Side-chain swaps in a minibinder against a fructose PTS IIA component

The target was the PTS system fructose subfamily IIA component from Anaerococcus.

Target sequence: MKNAVILTGHGQIASGIYSSVKMIAGEFENIRICEFKEGENYEKLDEKLEKAYEDLKAYDNIVVLADIGGGTPFNRAVLSLSKYDKISFVSGVNFEMLYYALTSEIADLDLYIKDIIDHAKASVFRFE

Starting binder sequence: MERKSEEYREVIEKLLELLWRRSGGDEAKYAELVERNAAHFDFMREQIAEDEADPDGDNPPYI

The predicted pose of the binder on its target:
Amino acid sequence: MKNAVILTGHGQIASGIYSSVKMIAGEFENIRICEFKEGENYEKLDEKLEKAYEDLKAYDNIVVLADIGGGTPFNRAVLSLSKYDKISFVSGVNFEMLYYALTSEIADLDLYIKDIIDHAKASVFRFE
Amino acid sequence: MERKSEEYREVIEKLLELLWRRSGGDEAKYAELVERNAAHFDFMREQIAEDEADPDGDNPPYI
């Protein structure tokens, strides 16, 4: 089993993006969602993140996808999970990033991360 | 933690530790990895500076 995702963010952004992926592509087993809810303390989020890692630790690579770089979900993920060598951290998640993060079978970590970021960036454009 | 700047310092420390492990202890590879992430480290240092310029700690605790 190659790649798994821990999707984290403020409020309901994580479940919201995933709901769109589910609508188009169905359920995935290689994802866990860790929401940082209004009024929630850091320790509760830390517990969600560690549980998500434990559930997914059989995968070769785990990528954390966060909404905002340097935001609380991103920072708590680094503090909680950076001790694990198979964890990578990425921010600025959108539909395309999540979709390709879940579906890609690229085994090389650097190419996998580059691919999901390239797709995320390409999805953002302006019709002139 | 109580202060945004202290959290960002811990995050920087953990990311630098991660990059050192990924470099396999090779100083040239480590320096390259740090440089590839320079913009993100600069952002976090800016957050630290902003927080420390606010002696009352009135900045929002989350982003």
């Amino acid at each position: 089993m190659k790649n798994a995702v821990i999707l984290t963010g403020h409020g309901q952004i994580a479940s919201g993006i995933y709901s769109s992926v589910k609508m188009i592509a169905g359920e995935f087993e290689n994802i866990r969602i860790c929401e940082f809810k209004e009024g929630e303390n850091y320790e509760k989020l830390d517990e969600k993140l560690e549980k998500a890692y434990e559930d997914l630790k059989a995968y070769d690579n785990i990528v954390v996808l966060a909404d905002i770089g340097g935001g609380t979900p991103f920072n708590r993920a680094v503090l909680s999970l950076s001790k694990y060598d198979k964890i990578s951290f990425v921010s600025g998640v959108n539909f395309e990033m999540l979709y390709y993060a879940l579906t890609s079978e690229i085994a090389d970590l650097d190419l996998y991360i580059k691919d999901i970021i390239d797709h995320a960036k390409a999805s953002v454009f302006r019709f002139e | 933690m109580e202060r945004k700047s202290e959290e960002y310092r811990e995050v920087i420390e953990k990311l630098l530790e991660l990059l050192w492990r990924r470099s396999g202890g090779d100083e040239a590879k480590y320096a390259e990895l740090v440089e590839r992430n320079a913009a993100h480290f600069d952002f976090m240092r800016e957050q630290i500076a902003e927080d420390e310029a606010d002696p009352d700690g009135d900045n929002p605790p989350y982003i």

All structures described here were computed models of the complex, and all binding outcomes were predictions rather than measurements.

The first candidate carried R21M in the binder's first helix, where arginine had formed a salt bridge with target D85 and a hydrogen bond to the backbone of target S82. Its predicted binding fell below that of the starting design, which remained the running best. Methionine found no lasting partner, and binder H40 lost its contact with target F74. The likely cause was that a neutral, nonpolar side chain could replace neither of arginine's polar interactions.

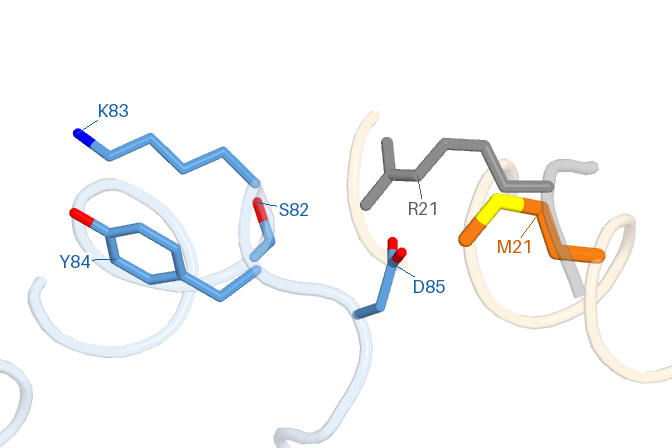
The R21M swap, with the old side chain in gray, the new one in orange, and target S82, K83, Y84 and D85 in blue. In every panel, a dashed line is a polar contact in that particular model; the text goes by what most predictions agree on, which may be fewer bonds.

The binder was next changed by P61K, at a loop proline with no stable hold on the target. No net effect on binding was predicted. Lysine only grazed target Y42 and T72. Hydrogen bonds appeared elsewhere, from binder K4 to target T72 and from binder R22 to target S88, but brought no evident benefit.

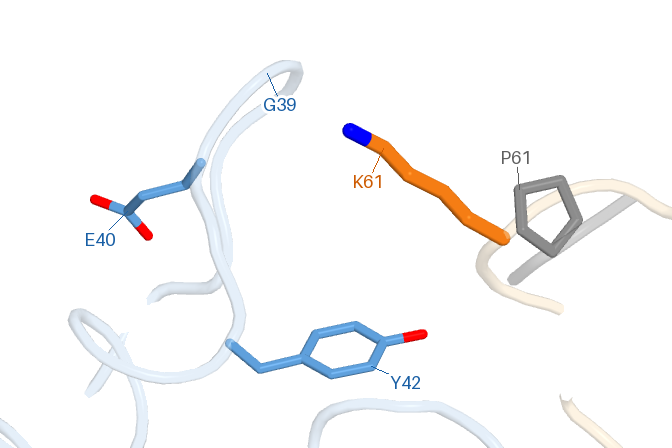
The P61K swap, with target G39, E40 and Y42.

The K14H swap replaced a first-helix lysine that had brushed target V78, L79 and S82. In this variant, the modelled association was about as strong as in the running best. Histidine settled against target L79, a modest addition that probably mattered little because binder E10 and V11 already contacted that leucine.

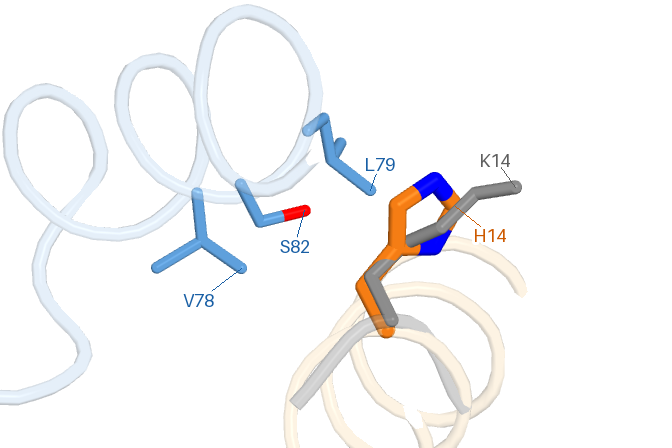
The K14H swap, with target V78, L79 and S82.

In the binder's terminal loop, Y62L removed a tyrosine in light contact with target T72. The candidate's predicted binding paralleled that of the running best. Leucine hydrogen-bonded to target T72 through its backbone, and the aromatic ring appeared dispensable in this setting.

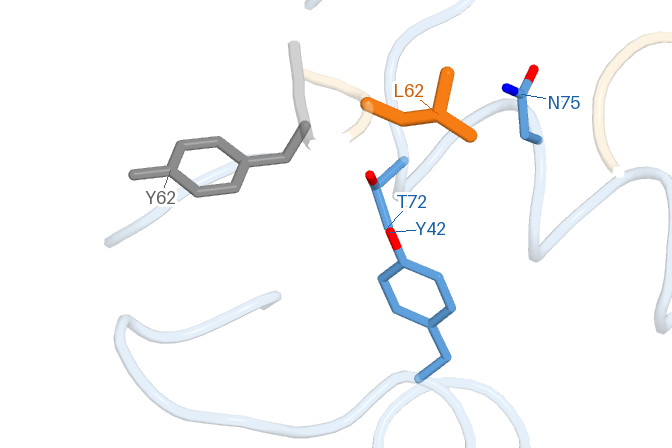
The Y62L swap, with target Y42, T72 and N75.

The E7I swap altered a first-helix glutamate that had rested on target N75, hydrogen-bonded to it and formed a salt bridge with target R76. Computed binding was essentially unchanged. Isoleucine lay against target Y42 instead, while binder I63 lost contact with target G71. The new nonpolar contact may have offset the missing polar ones, which often contribute little when water competes for them.

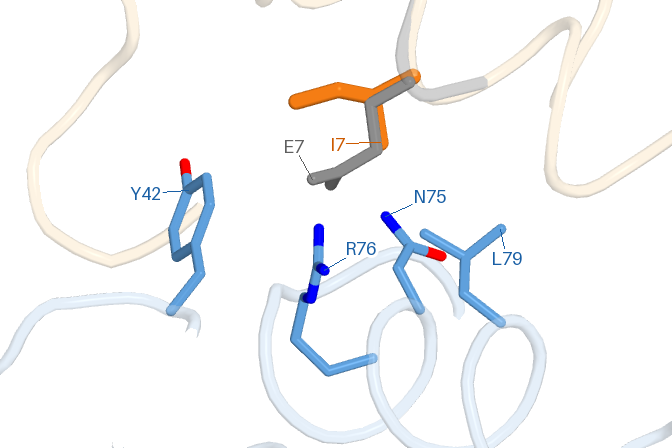
The E7I swap, with target Y42, N75, R76 and L79.

One turn along the helix, E10R reversed the charge of a residue that had leaned on target L79. The complex was predicted to be about as stable as with the running best. Arginine kept that contact, although its positive charge came close to target R76. The packing presumably relied on the hydrocarbon stretch that both side chains share.

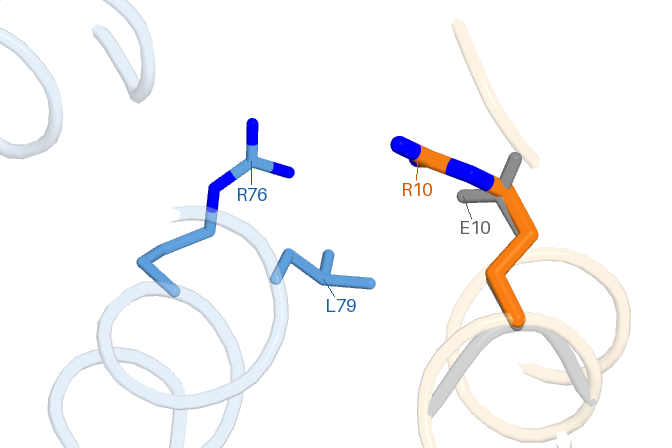
The E10R swap, with target R76 and L79.

Another candidate carried Y8V, at a first-helix tyrosine that had covered target G70 and hydrogen-bonded to its backbone. Its modelled binding roughly matched that of the running best. Valine only skimmed target N75, and the contacts of binder H40 with target F74 and binder I63 with target G71 disappeared. Binder K4, however, gained a hydrogen bond to the backbone of target G70, which may have compensated in part.

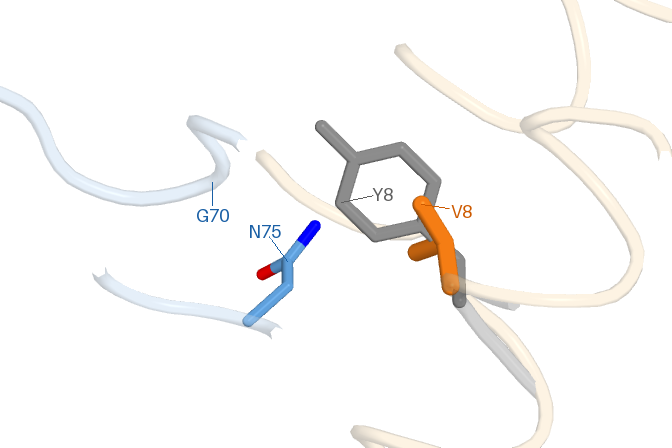
The Y8V swap, with target G70 and N75.

At the binder's C terminus, I63L replaced an isoleucine that had packed against target I68 and G71 while its main chain hydrogen-bonded to target H10 and the backbone of target T72. No appreciable change in predicted binding followed. Leucine retained only the bond to target H10, suggesting that the other terminal contacts contributed little.

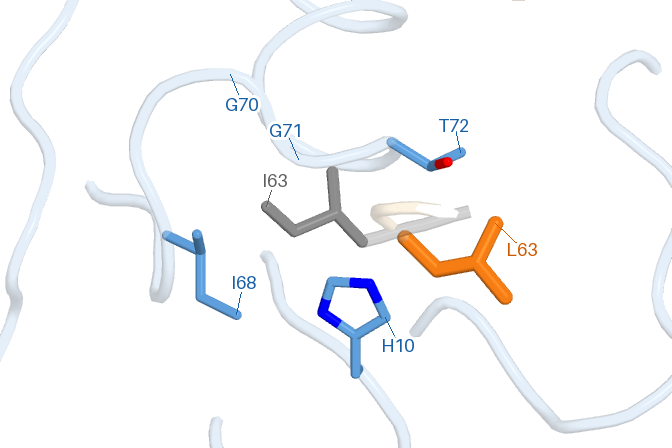
The I63L swap, with target H10, I68, G70, G71 and T72.

In the binder's second helix, H40L replaced a histidine that had rested against target F74. The predicted association was stronger than in the running best, and this candidate took its place. Leucine contacted both G69 and F74 of the target, and binder M44 joined it on F74, although binder E7 lost its hydrogen bond to target N75 and binder I63 its contact with target G71. A fully nonpolar side chain probably suited the phenylalanine ring and neighbouring glycine loop better than a polar imidazole did.

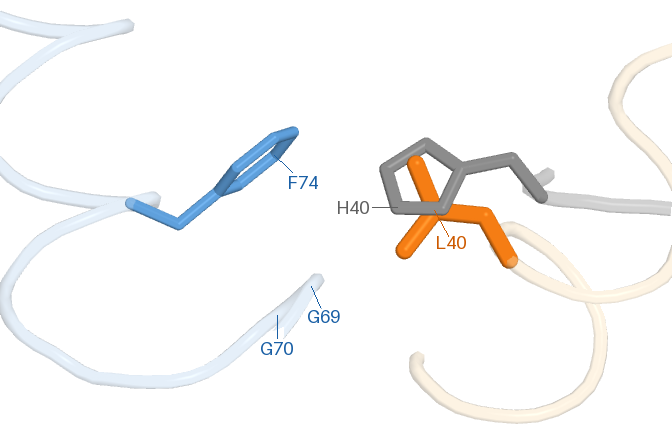
The H40L swap, with target G69, G70 and F74.

With L40 carried forward in the binder, L18R was introduced at a first-helix leucine that lay against target S82 and F89. In predicted binding, the variant underperformed the running best by a wide margin. The binder could not be placed reliably on the target, so no new contacts could be assigned. One plausible explanation was the cost of stripping water from a charged group beside the nonpolar ring of target F89.

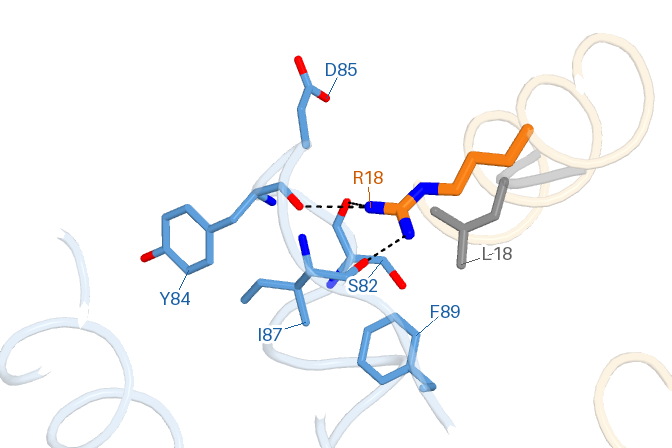
The L18R swap, with target S82, Y84, D85, I87 and F89.

The binder was then changed by E7M, at a glutamate whose remaining interaction was the salt bridge with target R76. The expected effect on binding was negligible. Methionine lay along target N75. As with isoleucine at this position, packing seemed an adequate substitute for the charge pair.

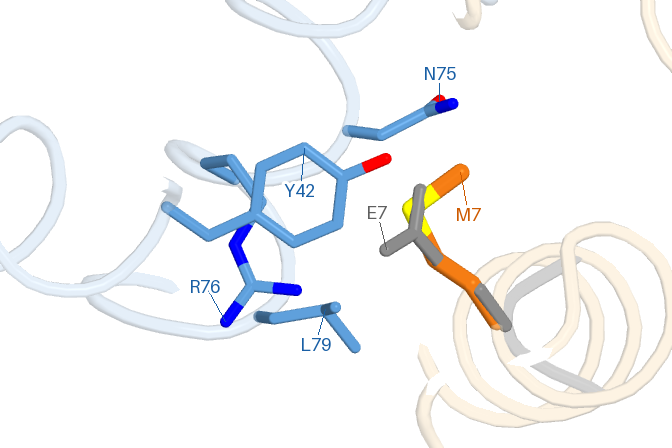
The E7M swap, with target Y42, N75, R76 and L79.

The I63T swap replaced the terminal isoleucine, which in the running best held target H10 through a backbone hydrogen bond. Modelled affinity stayed at about the same level. Threonine kept that bond and added main-chain hydrogen bonding to target T72, while binder E7 regained its bond to target N75. The terminus appeared to act mainly through its backbone, which would explain its tolerance of both leucine and threonine.

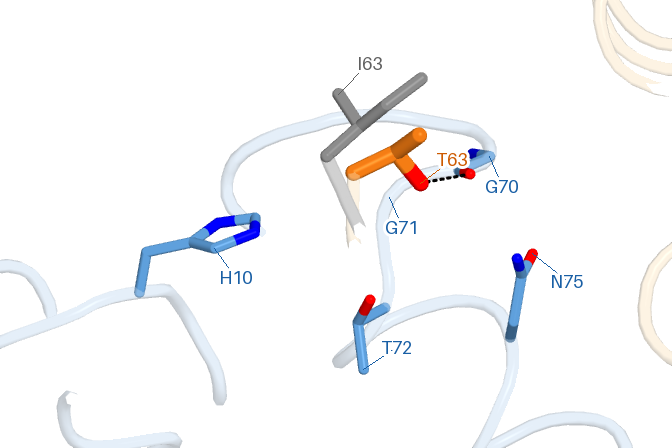
The I63T swap, with target H10, G70, G71, T72 and N75.

The L40N candidate put an amide in place of the leucine that contacted target G69 and F74. Its predicted binding fell far short of the running best. Asparagine made no persistent contact, and binder F43, M44 and I63 lost their respective interactions with target G70, F74 and H10. Renewed contacts of binder E7 with target N75 and binder I63 with target G71 did not make up the difference. Since asparagine is close to leucine in shape, its polarity was the likely reason that the nonpolar cluster loosened.

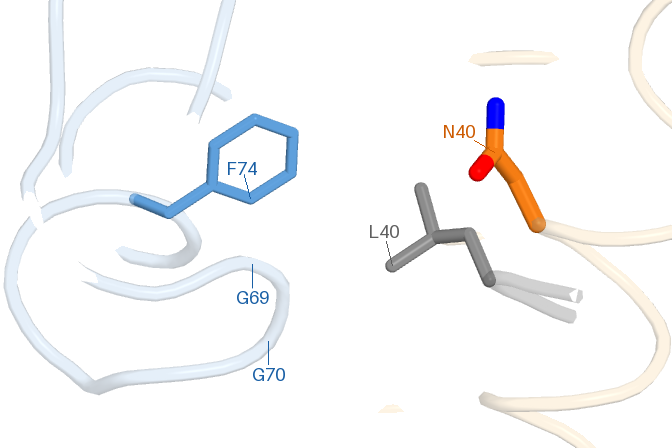
The L40N swap, with target G69, G70 and F74.

The L18Y swap exchanged the leucine lying against target S82 and F89 for an aromatic residue. An enhancement of predicted binding followed, and the candidate, now carrying both H40L and L18Y, became the running best. Tyrosine packed against I87 and F89 in a target strand and hydrogen-bonded to the backbone of I87. Its advantage probably lay in combining an uncharged ring, which preserved nonpolar packing, with a hydroxyl able to reach the strand's main chain.

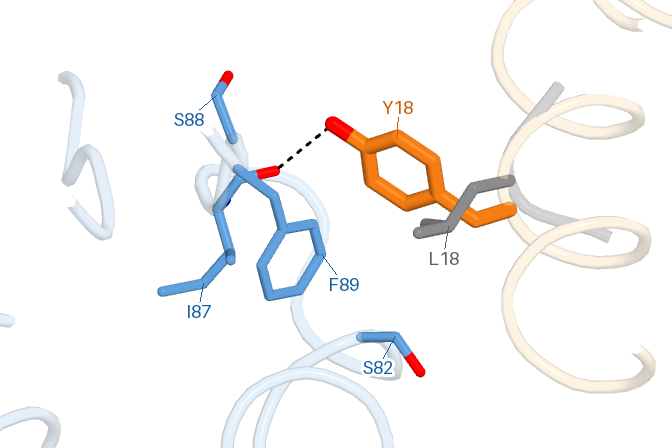
The L18Y swap, with target S82, I87, S88 and F89.

On this background, V11M lengthened a first-helix residue that sat among N75, V78 and L79 of a target helix. The computed association was much weaker than in the running best. Methionine still touched target N75 and V78 but no longer L79. The salt bridge from binder E7 to target R76 also vanished, as did the packing of binder Y8 and L40 against target G70 and G69. Such scattered losses suggested that the longer side chain fitted poorly in valine's space and disturbed the seating of the binder.

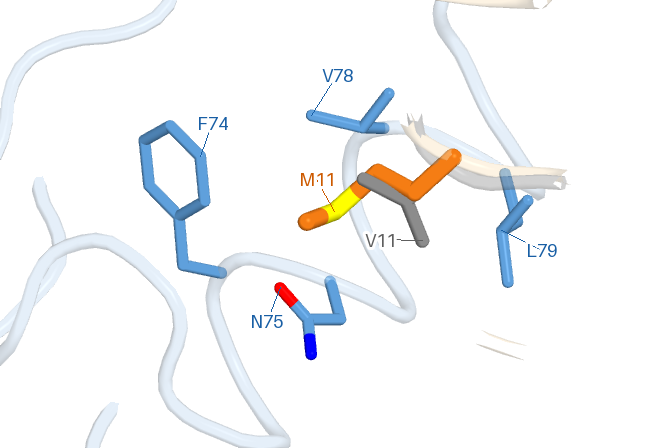
The V11M swap, with target F74, N75, V78 and L79.

The A39R candidate altered a second-helix alanine that had no regular contact with the target. Its predicted binding was on a par with the running best. Arginine found no partner either, presumably because this position pointed away from the interface despite adjoining binder L40.

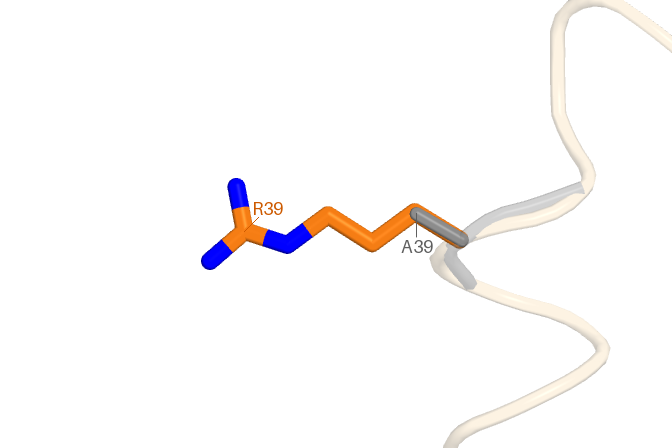
The A39R swap, with no target residue near enough to be drawn.

The L40A swap shortened the leucine that rested on target G69 and F74. The predicted consequence was impaired binding. Alanine did not engage the target, and binder M44 again parted from target F74. Taken with histidine and asparagine, this result implied that the position needed reach as well as nonpolar character.

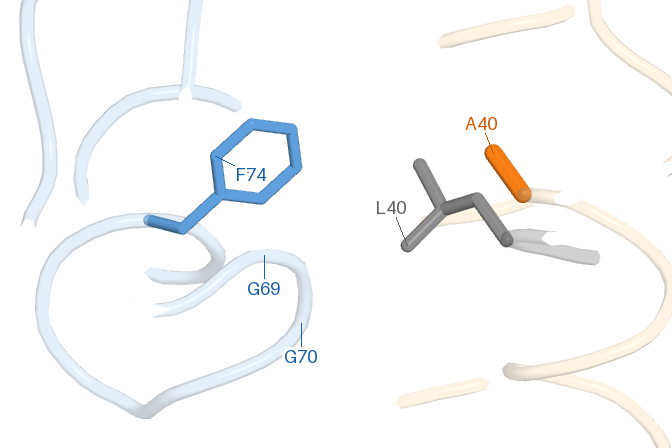
The L40A swap, with target G69, G70 and F74.

With R21Q, a neutral polar residue replaced the arginine that paired with target D85 and hydrogen-bonded to the backbone of target S82. The modelled association was weaker than in the running best. Glutamine maintained neither interaction. Because methionine had behaved similarly, the site seemed to call for arginine's positive charge, its length or both.

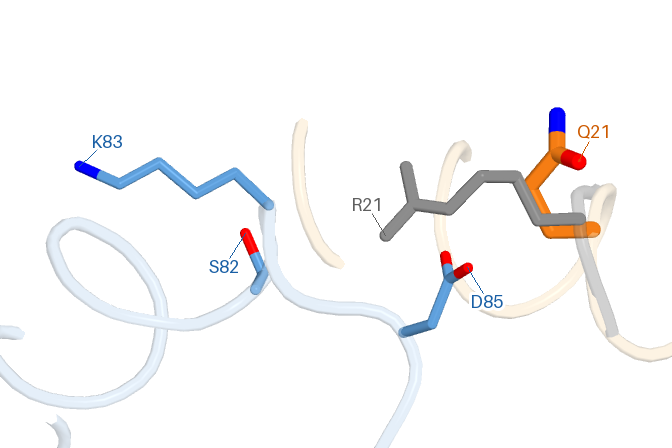
The R21Q swap, with target S82, K83 and D85.

The K14A candidate trimmed the lysine that lightly touched target V78, L79 and S82. Its predicted binding paralleled that of the running best. Alanine brushed the same residues, and binder M1 gained a contact with target Y42. The similar results for lysine, histidine and alanine suggested that this side chain bore little of the interface.

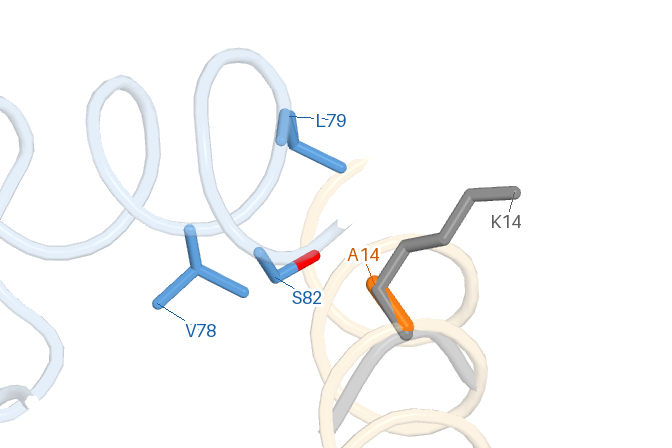
The K14A swap, with target V78, L79 and S82.

The best design overall carried only H40L and L18Y. It was predicted to bind far better than the starting design, and its interface was modelled with confidence.

Final binder sequence: MERKSEEYREVIEKLLEYLWRRSGGDEAKYAELVERNAALFDFMREQIAEDEADPDGDNPPYI

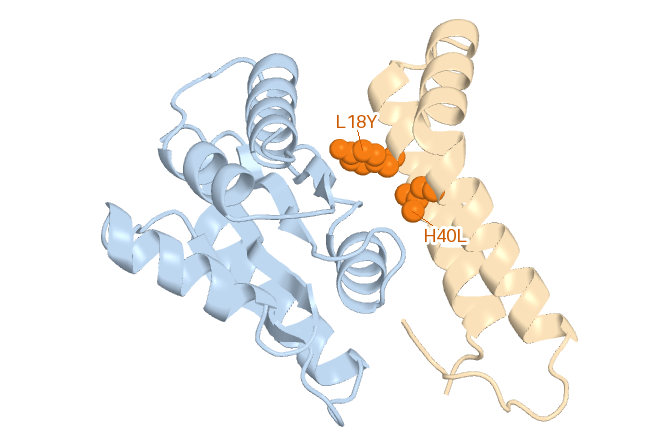
The whole final complex, with the target in pale blue, the binder in pale orange and the side chains that differ from the start as orange spheres.

Taken together, the predictions favored a binder anchored at positions 11, 18, 21 and 40. Position 40 did best with a sizeable nonpolar residue, leucine, against target G69 and F74, with binder F43 and M44 packing alongside. Position 18 favored tyrosine, which offered a ring to target I87 and F89 and a hydrogen bond to their strand. Position 11 preferred compact valine against target N75, V78 and L79, and position 21 preferred a long, positive arginine reaching target D85 and the backbone of S82.

The largest predicted penalties came from a positive charge at binder position 18, a small polar residue at 40 and a longer side chain at 11. Shortening position 40 to alanine or neutralizing position 21 was also unfavorable. Binder positions 7, 8, 10, 14, 39 and 61 to 63 tolerated the individual swaps tried, even where hydrogen bonds were gained or lost, so an added contact did not by itself signal stronger predicted binding.